The target is a type II toxin-antitoxin system RelE/ParE family toxin from unclassified Cyanobacteriota.

Target sequence: MYQIEITEDAKEDFSYYKTTERKIILTEVRKQLTQAPLLATRNRKPLWEQRIASWELRVGQYRVFYDVDEATRIVAIVAVGHKVHNTLFIKGKEVTL

Starting nanobody, numbered sequentially along the chain: QVQLVESGGGLVQAGGSLRLSCAASGSTSLIVQIGWYRQAPGKQRELVAVITRTGITYYADSVEGRSTISSDNAKNTVYLQLSSLKPEDTAVYYCNAYAWAGPGSDDLVEYWGQGTQVTVSS

All structures here are computed models, and the binding outcomes are predictions drawn from them, not measurements.

The first design makes the replacement W100R in the binder's CDR3 loop, and computed binding goes up. The tryptophan lies against target P46, L47 and W48 and hydrogen-bonds to the backbone of P46. Arginine keeps only the W48 contact but adds a salt bridge to target E49, which may be what pays for the lost packing. The neighbors adjust too: binder V32 moves from target P46 to W48, binder L30 leaves W48, and binder Y98 gains a hydrogen bond to the backbone of target R42. This design becomes the running best.

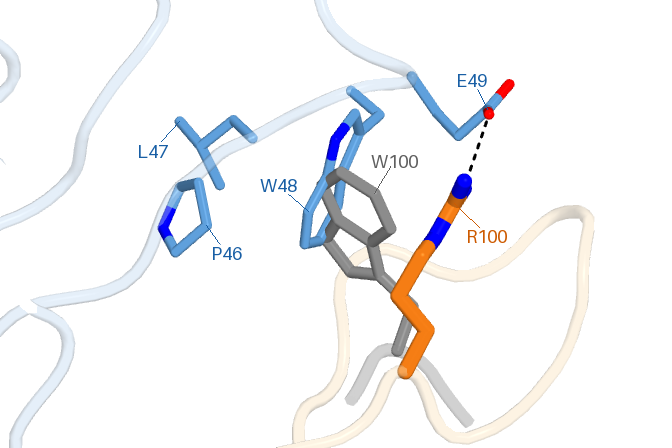
W100R beside target P46, L47, W48 and E49, with the old side chain in gray, the new one in orange and target residues in blue. In every panel, a dashed line is a polar contact in that particular model; a bond that most other predictions lack is treated as absent in the text.

Next come Q33D and I34V in CDR1 together with Y98W in CDR3, and the design ranks far lower than the running best. Binder Q33 rests on target A40 and hydrogen-bonds to its backbone, binder Y98 covers target A40 and T41, and binder I34 has no stable partner. The variant cannot be placed reliably on the target. Aspartate lacks glutamine's reach and hydrogen-bond donor, a possible cause, but the replacements are not tested separately here.

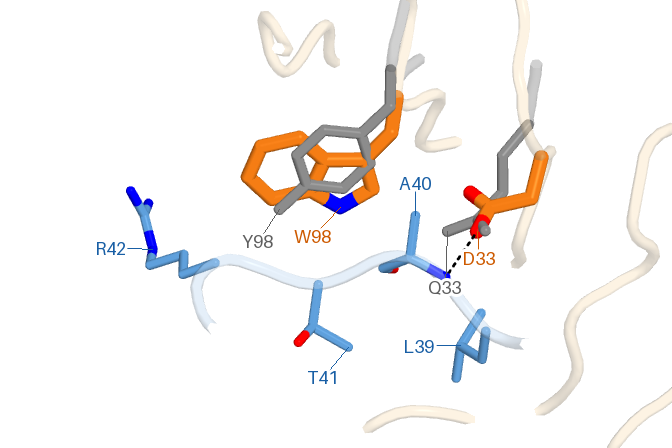
Y98W and Q33D with target L39, A40, T41 and R42.

With D106Y alone, in CDR3, the modelled interface deteriorates sharply. The aspartate sits along target L47, W48 and E49, hydrogen-bonding to the backbone of the latter two and to target Q50. Tyrosine preserves much of this and leans on Q50, but loses E49. The size of the drop suggests that a bulky, neutral ring is a poor substitute for a compact carboxylate here.

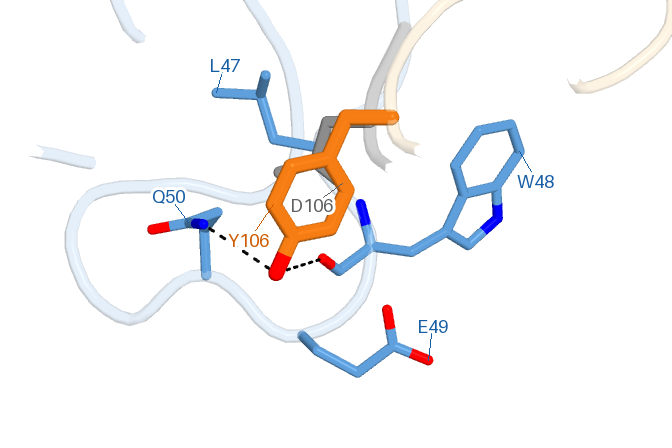
D106Y with target L47, W48, E49 and Q50.

Combining Q33R, R100Y and D106K is expected to hurt badly. No dependable binding arrangement emerges, so only the old contacts offer clues. Tyrosine cannot reproduce the salt bridge from binder R100 to target E49, lysine reverses the charge lying along the target's L47 to Q50 loop, and arginine brings a longer, charged side chain to target A40. Any of these could contribute.

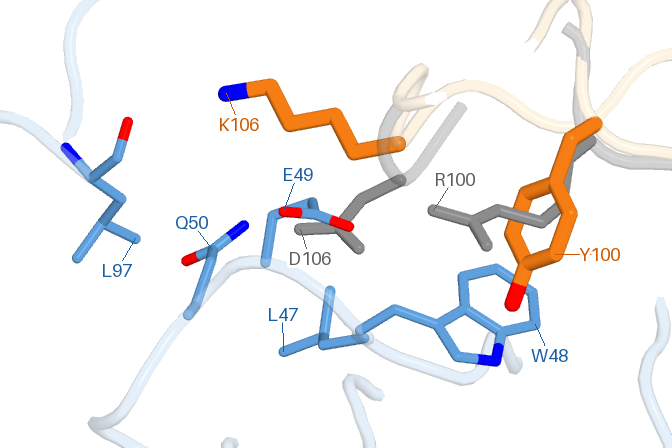
D106K and R100Y, laid onto the earlier design's pose, with target L47, W48, E49, Q50 and L97.

Another design pairs V32S in CDR1 with G104Y and E110W in CDR3, and computed binding falls steeply. In the running best, binder V32 contacts target W48, binder G104 grazes target E49, and binder E110 forms a salt bridge with target R42. The replacements remove a hydrophobic group, a flexible glycine and a negative charge all at once. With the variant's position on the target uncertain, their effects cannot be untangled.

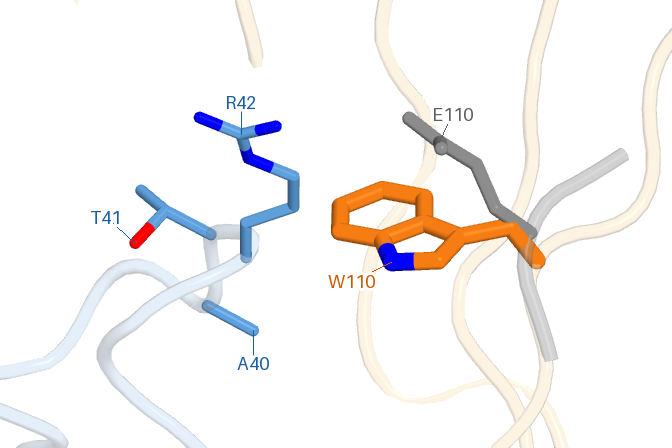
E110W with target A40, T41 and R42.

On its own, the CDR1 replacement I34V leaves the ranking essentially unchanged. Neither isoleucine nor the slightly smaller valine makes a lasting contact with the target. This suggests that the earlier drop with Q33D, I34V and Y98W owes little to the valine alone. I34V is not carried forward, and the running best still holds only W100R.

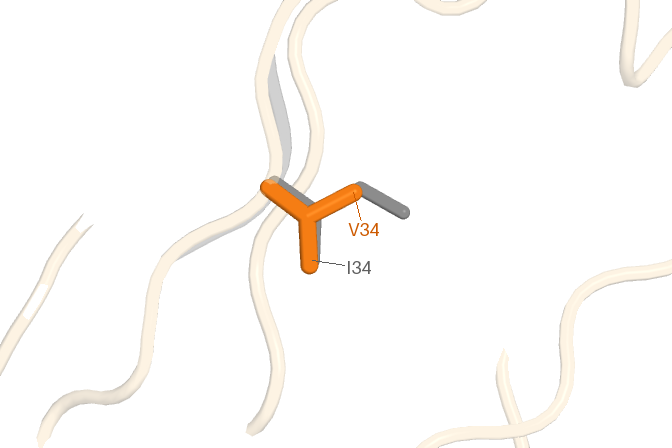
I34V, with no target residue near enough to be drawn.

When Y58T in CDR2 joins R100Y and D106V, the design ranks much lower. Binder Y58 normally lays its ring against target L39, a hydrophobic contact that threonine may be too small to maintain. The other replacements take away the charge that pairs with target E49 and the carboxylate beside the backbone of target W48. The model finds no convincing placement, so these remain candidate explanations.

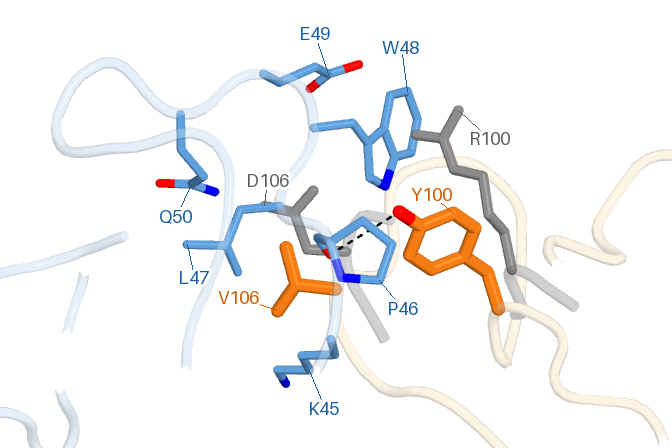
D106V and R100Y with the target stretch from K45 to Q50.

The CDR3 replacements S105H, D107W and E110Y together make the modelled interface far worse. Binder S105 only brushes target W48 and E49, but binder D107 and E110 form salt bridges with target K45 and R42, respectively. Aromatic rings cannot supply that charge pairing, which may be why the variant has no well-defined bound position. The added bulk could matter as well.

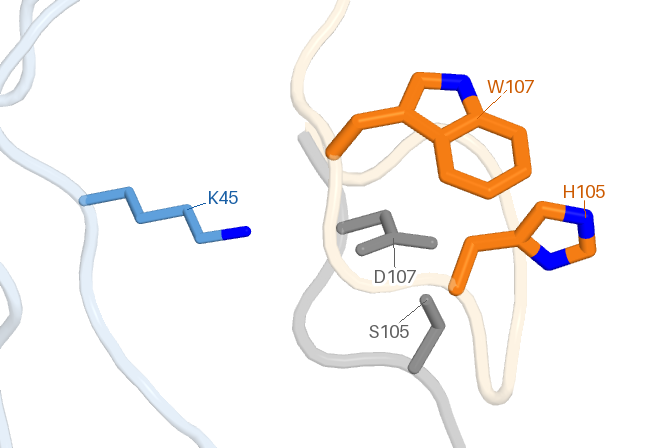
S105H and D107W with target K45.

A design carrying R53K in CDR2 with Y98W and G102S in CDR3 ranks higher. Binder positions 53 and 102 have no consistent target contact before or after. At 98, tryptophan gives up the tyrosine's hydrogen bond to the backbone of target R42, but its broader ring spans target A40, T41 and R42.

Contacts shift elsewhere too. Binder R100 exchanges its salt bridge with target E49 for hydrogen bonds to the backbone of target P46 and L47, and the backbone of binder G104 bonds to target R51. Binder V32 and D106 stop packing against target W48, and D106 now pairs with target R51. Wider packing and the new hydrogen bonds plausibly explain the gain, although no single replacement can take the credit. All three join W100R in the new running best.

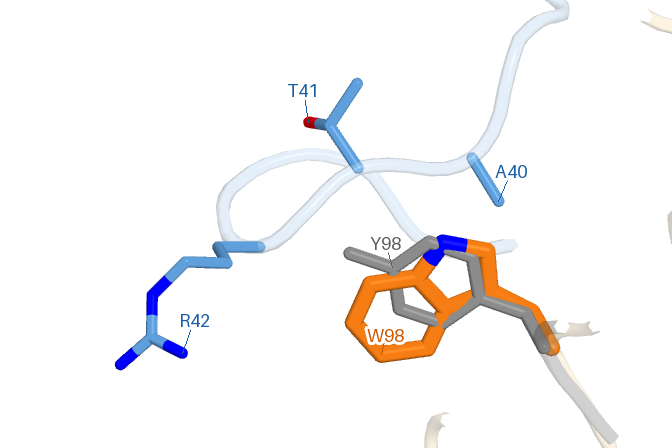
Y98W with target A40, T41 and R42.

On this background, D106W sends computed binding down sharply. The aspartate now touches target L47 and R51, forms a salt bridge with R51 and hydrogen-bonds to the backbone of target W48, while its own backbone bonds to target K45. The tryptophan variant yields no trustworthy complex. A large, uncharged indole probably cannot serve in this closely arranged polar site.

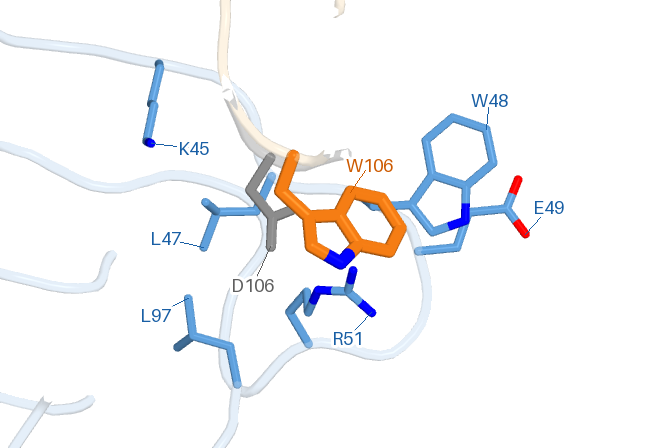
D106W, laid onto the earlier design's pose, with target K45, L47, W48, E49, R51 and L97.

D106E, at the same position, also ranks far lower. Glutamate retains the negative charge and lies against target L47 and W48, yet makes neither the aspartate's hydrogen bonds nor its salt bridge. Binder R100 loses its bonds to the target backbone and binder G104 its bond to target R51, and new contacts from binder V32 and L108 to target W48 do not compensate. Charge alone is apparently insufficient, since one extra methylene seems to unsettle the surrounding loop.

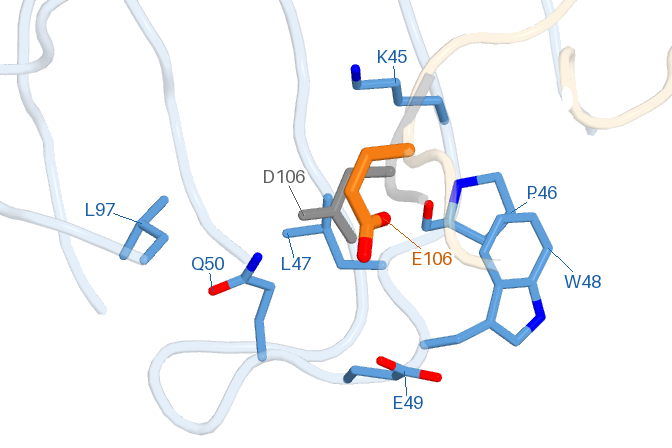
D106E with target K45 through Q50 and L97.

The modelled interface deteriorates greatly when W98P, S105V and L108F are made together in CDR3. Proline scarcely reaches target A40, where tryptophan covers A40 through R42. Valine at 105, like serine, only skims target W48. Phenylalanine at 108 extends the leucine's contact with target K45 to P46 and W48, and binder I56 reaches target E70, but the hydrogen bonds from binder R100 and G104 disappear. The added packing seems unable to offset the loss of those bonds and of the ring at 98.

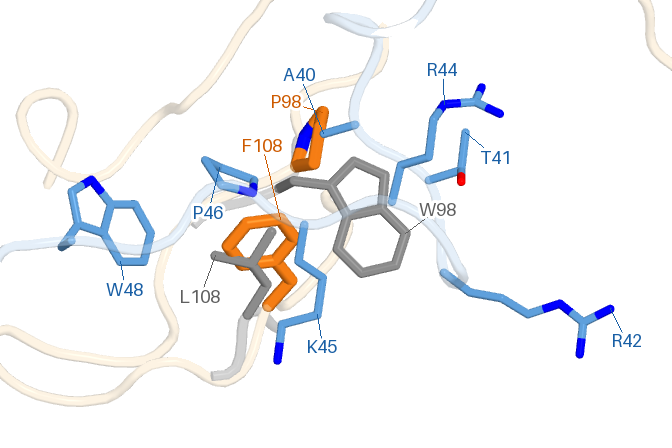
L108F and W98P with target A40, T41, R42, R44, K45, P46 and W48.

Removing a side chain with D106G is expected to hurt severely. Glycine keeps the backbone hydrogen bond to target K45 but none of the contacts with target L47, W48 or R51. Binder V32 returns to target W48, while binder R100 and G104 again lose their hydrogen bonds. Excess bulk therefore cannot be the whole story at 106, and the aspartate itself appears to help organize the loop.

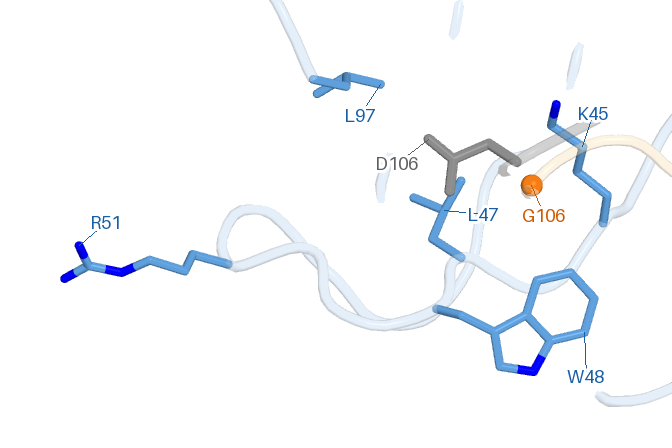
D106G with target K45, L47, W48, R51 and L97.

With L108D, computed binding goes down by a wide margin. The binder's leucine rests against target K45, and the aspartate variant settles into no reliable orientation. An acid beside a lysine can look attractive, but much of a lysine side chain is hydrocarbon, and binder D107 already pairs with this one's charge. Position 108 probably serves as a nonpolar contact.

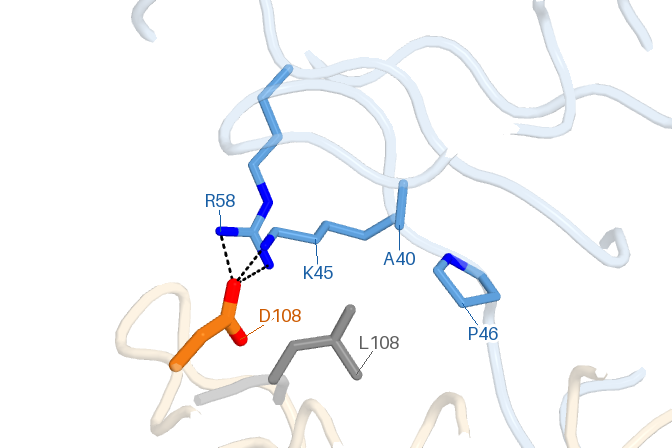
L108D with target A40, K45, P46 and R58.

The replacement R100G ranks far below the running best. Arginine lies against target W48 and hydrogen-bonds to the backbone of target P46 and L47, whereas the glycine variant cannot be docked with confidence. The likely cost is the loss of a long side chain offering both packing surface and hydrogen-bond donors, perhaps compounded by a more flexible CDR3.

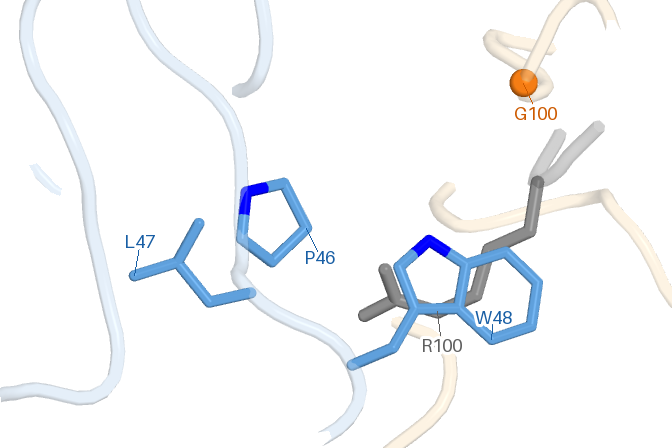
R100G with target P46, L47 and W48.

D106Y is then tried on the current running best, and the modelled interface again deteriorates markedly. The ring contacts target L47 and W48 but forms none of the aspartate's polar links to target K45, W48 and R51. The hydrogen bonds from binder R100 and G104 vanish as they do with glutamate and glycine, supporting the idea that these positions work as a unit.

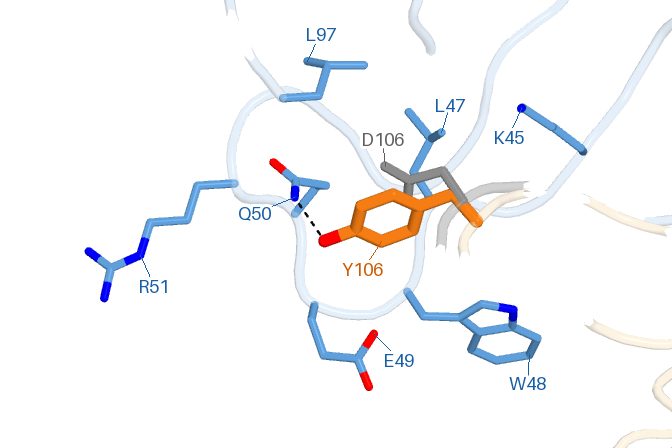
D106Y with target K45, L47 through R51, and L97.

The best design overall carries R53K, Y98W, W100R and G102S: QVQLVESGGGLVQAGGSLRLSCAASGSTSLIVQIGWYRQAPGKQRELVAVITKTGITYYADSVEGRSTISSDNAKNTVYLQLSSLKPEDTAVYYCNAWARASPGSDDLVEYWGQGTQVTVSS

It ranks far higher than the starting nanobody, and its interface is predicted with moderate confidence.

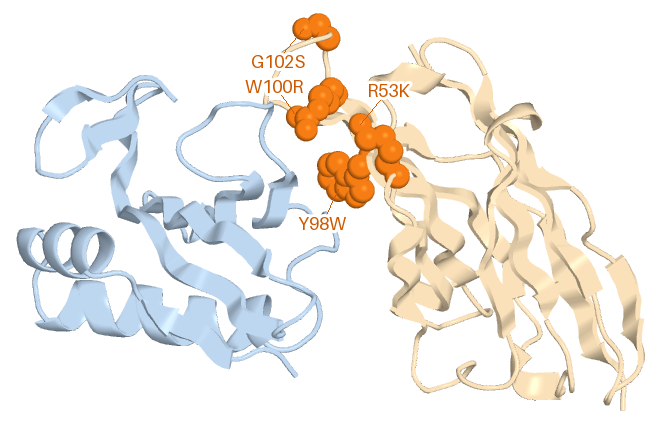
The whole final complex, with the target in pale blue, the binder in pale orange and side chains that differ from the start as orange spheres.

Against this target, the predictions favor a binder whose CDR3 makes precise polar contacts along the target's K45 to R51 stretch. Aspartate at binder position 106 is the clearest preference: it engages the backbone of target W48 and the charge of target R51, and glycine, glutamate, tyrosine and tryptophan each rank far lower. Arginine is favored at 100, where it reaches the backbone of target P46 and L47. Around these, binder G104 offers its backbone to target R51, while an acid at 107 and a nonpolar leucine at 108 share target K45.

On the neighboring target patch from A36 to R42, the favored design relies mostly on packing. Binder V50 and Y58 cover target L39, binder Q33 bonds to the backbone of target A40, and a broad aromatic ring at 98 spans target A40 to R42, though none of these positions is tested alone. The predictions argue against resizing the aspartate at 106, stripping the side chain from 100, placing an acid at 108, or trading the loop's salt bridges and hydrogen bonds for aromatic bulk.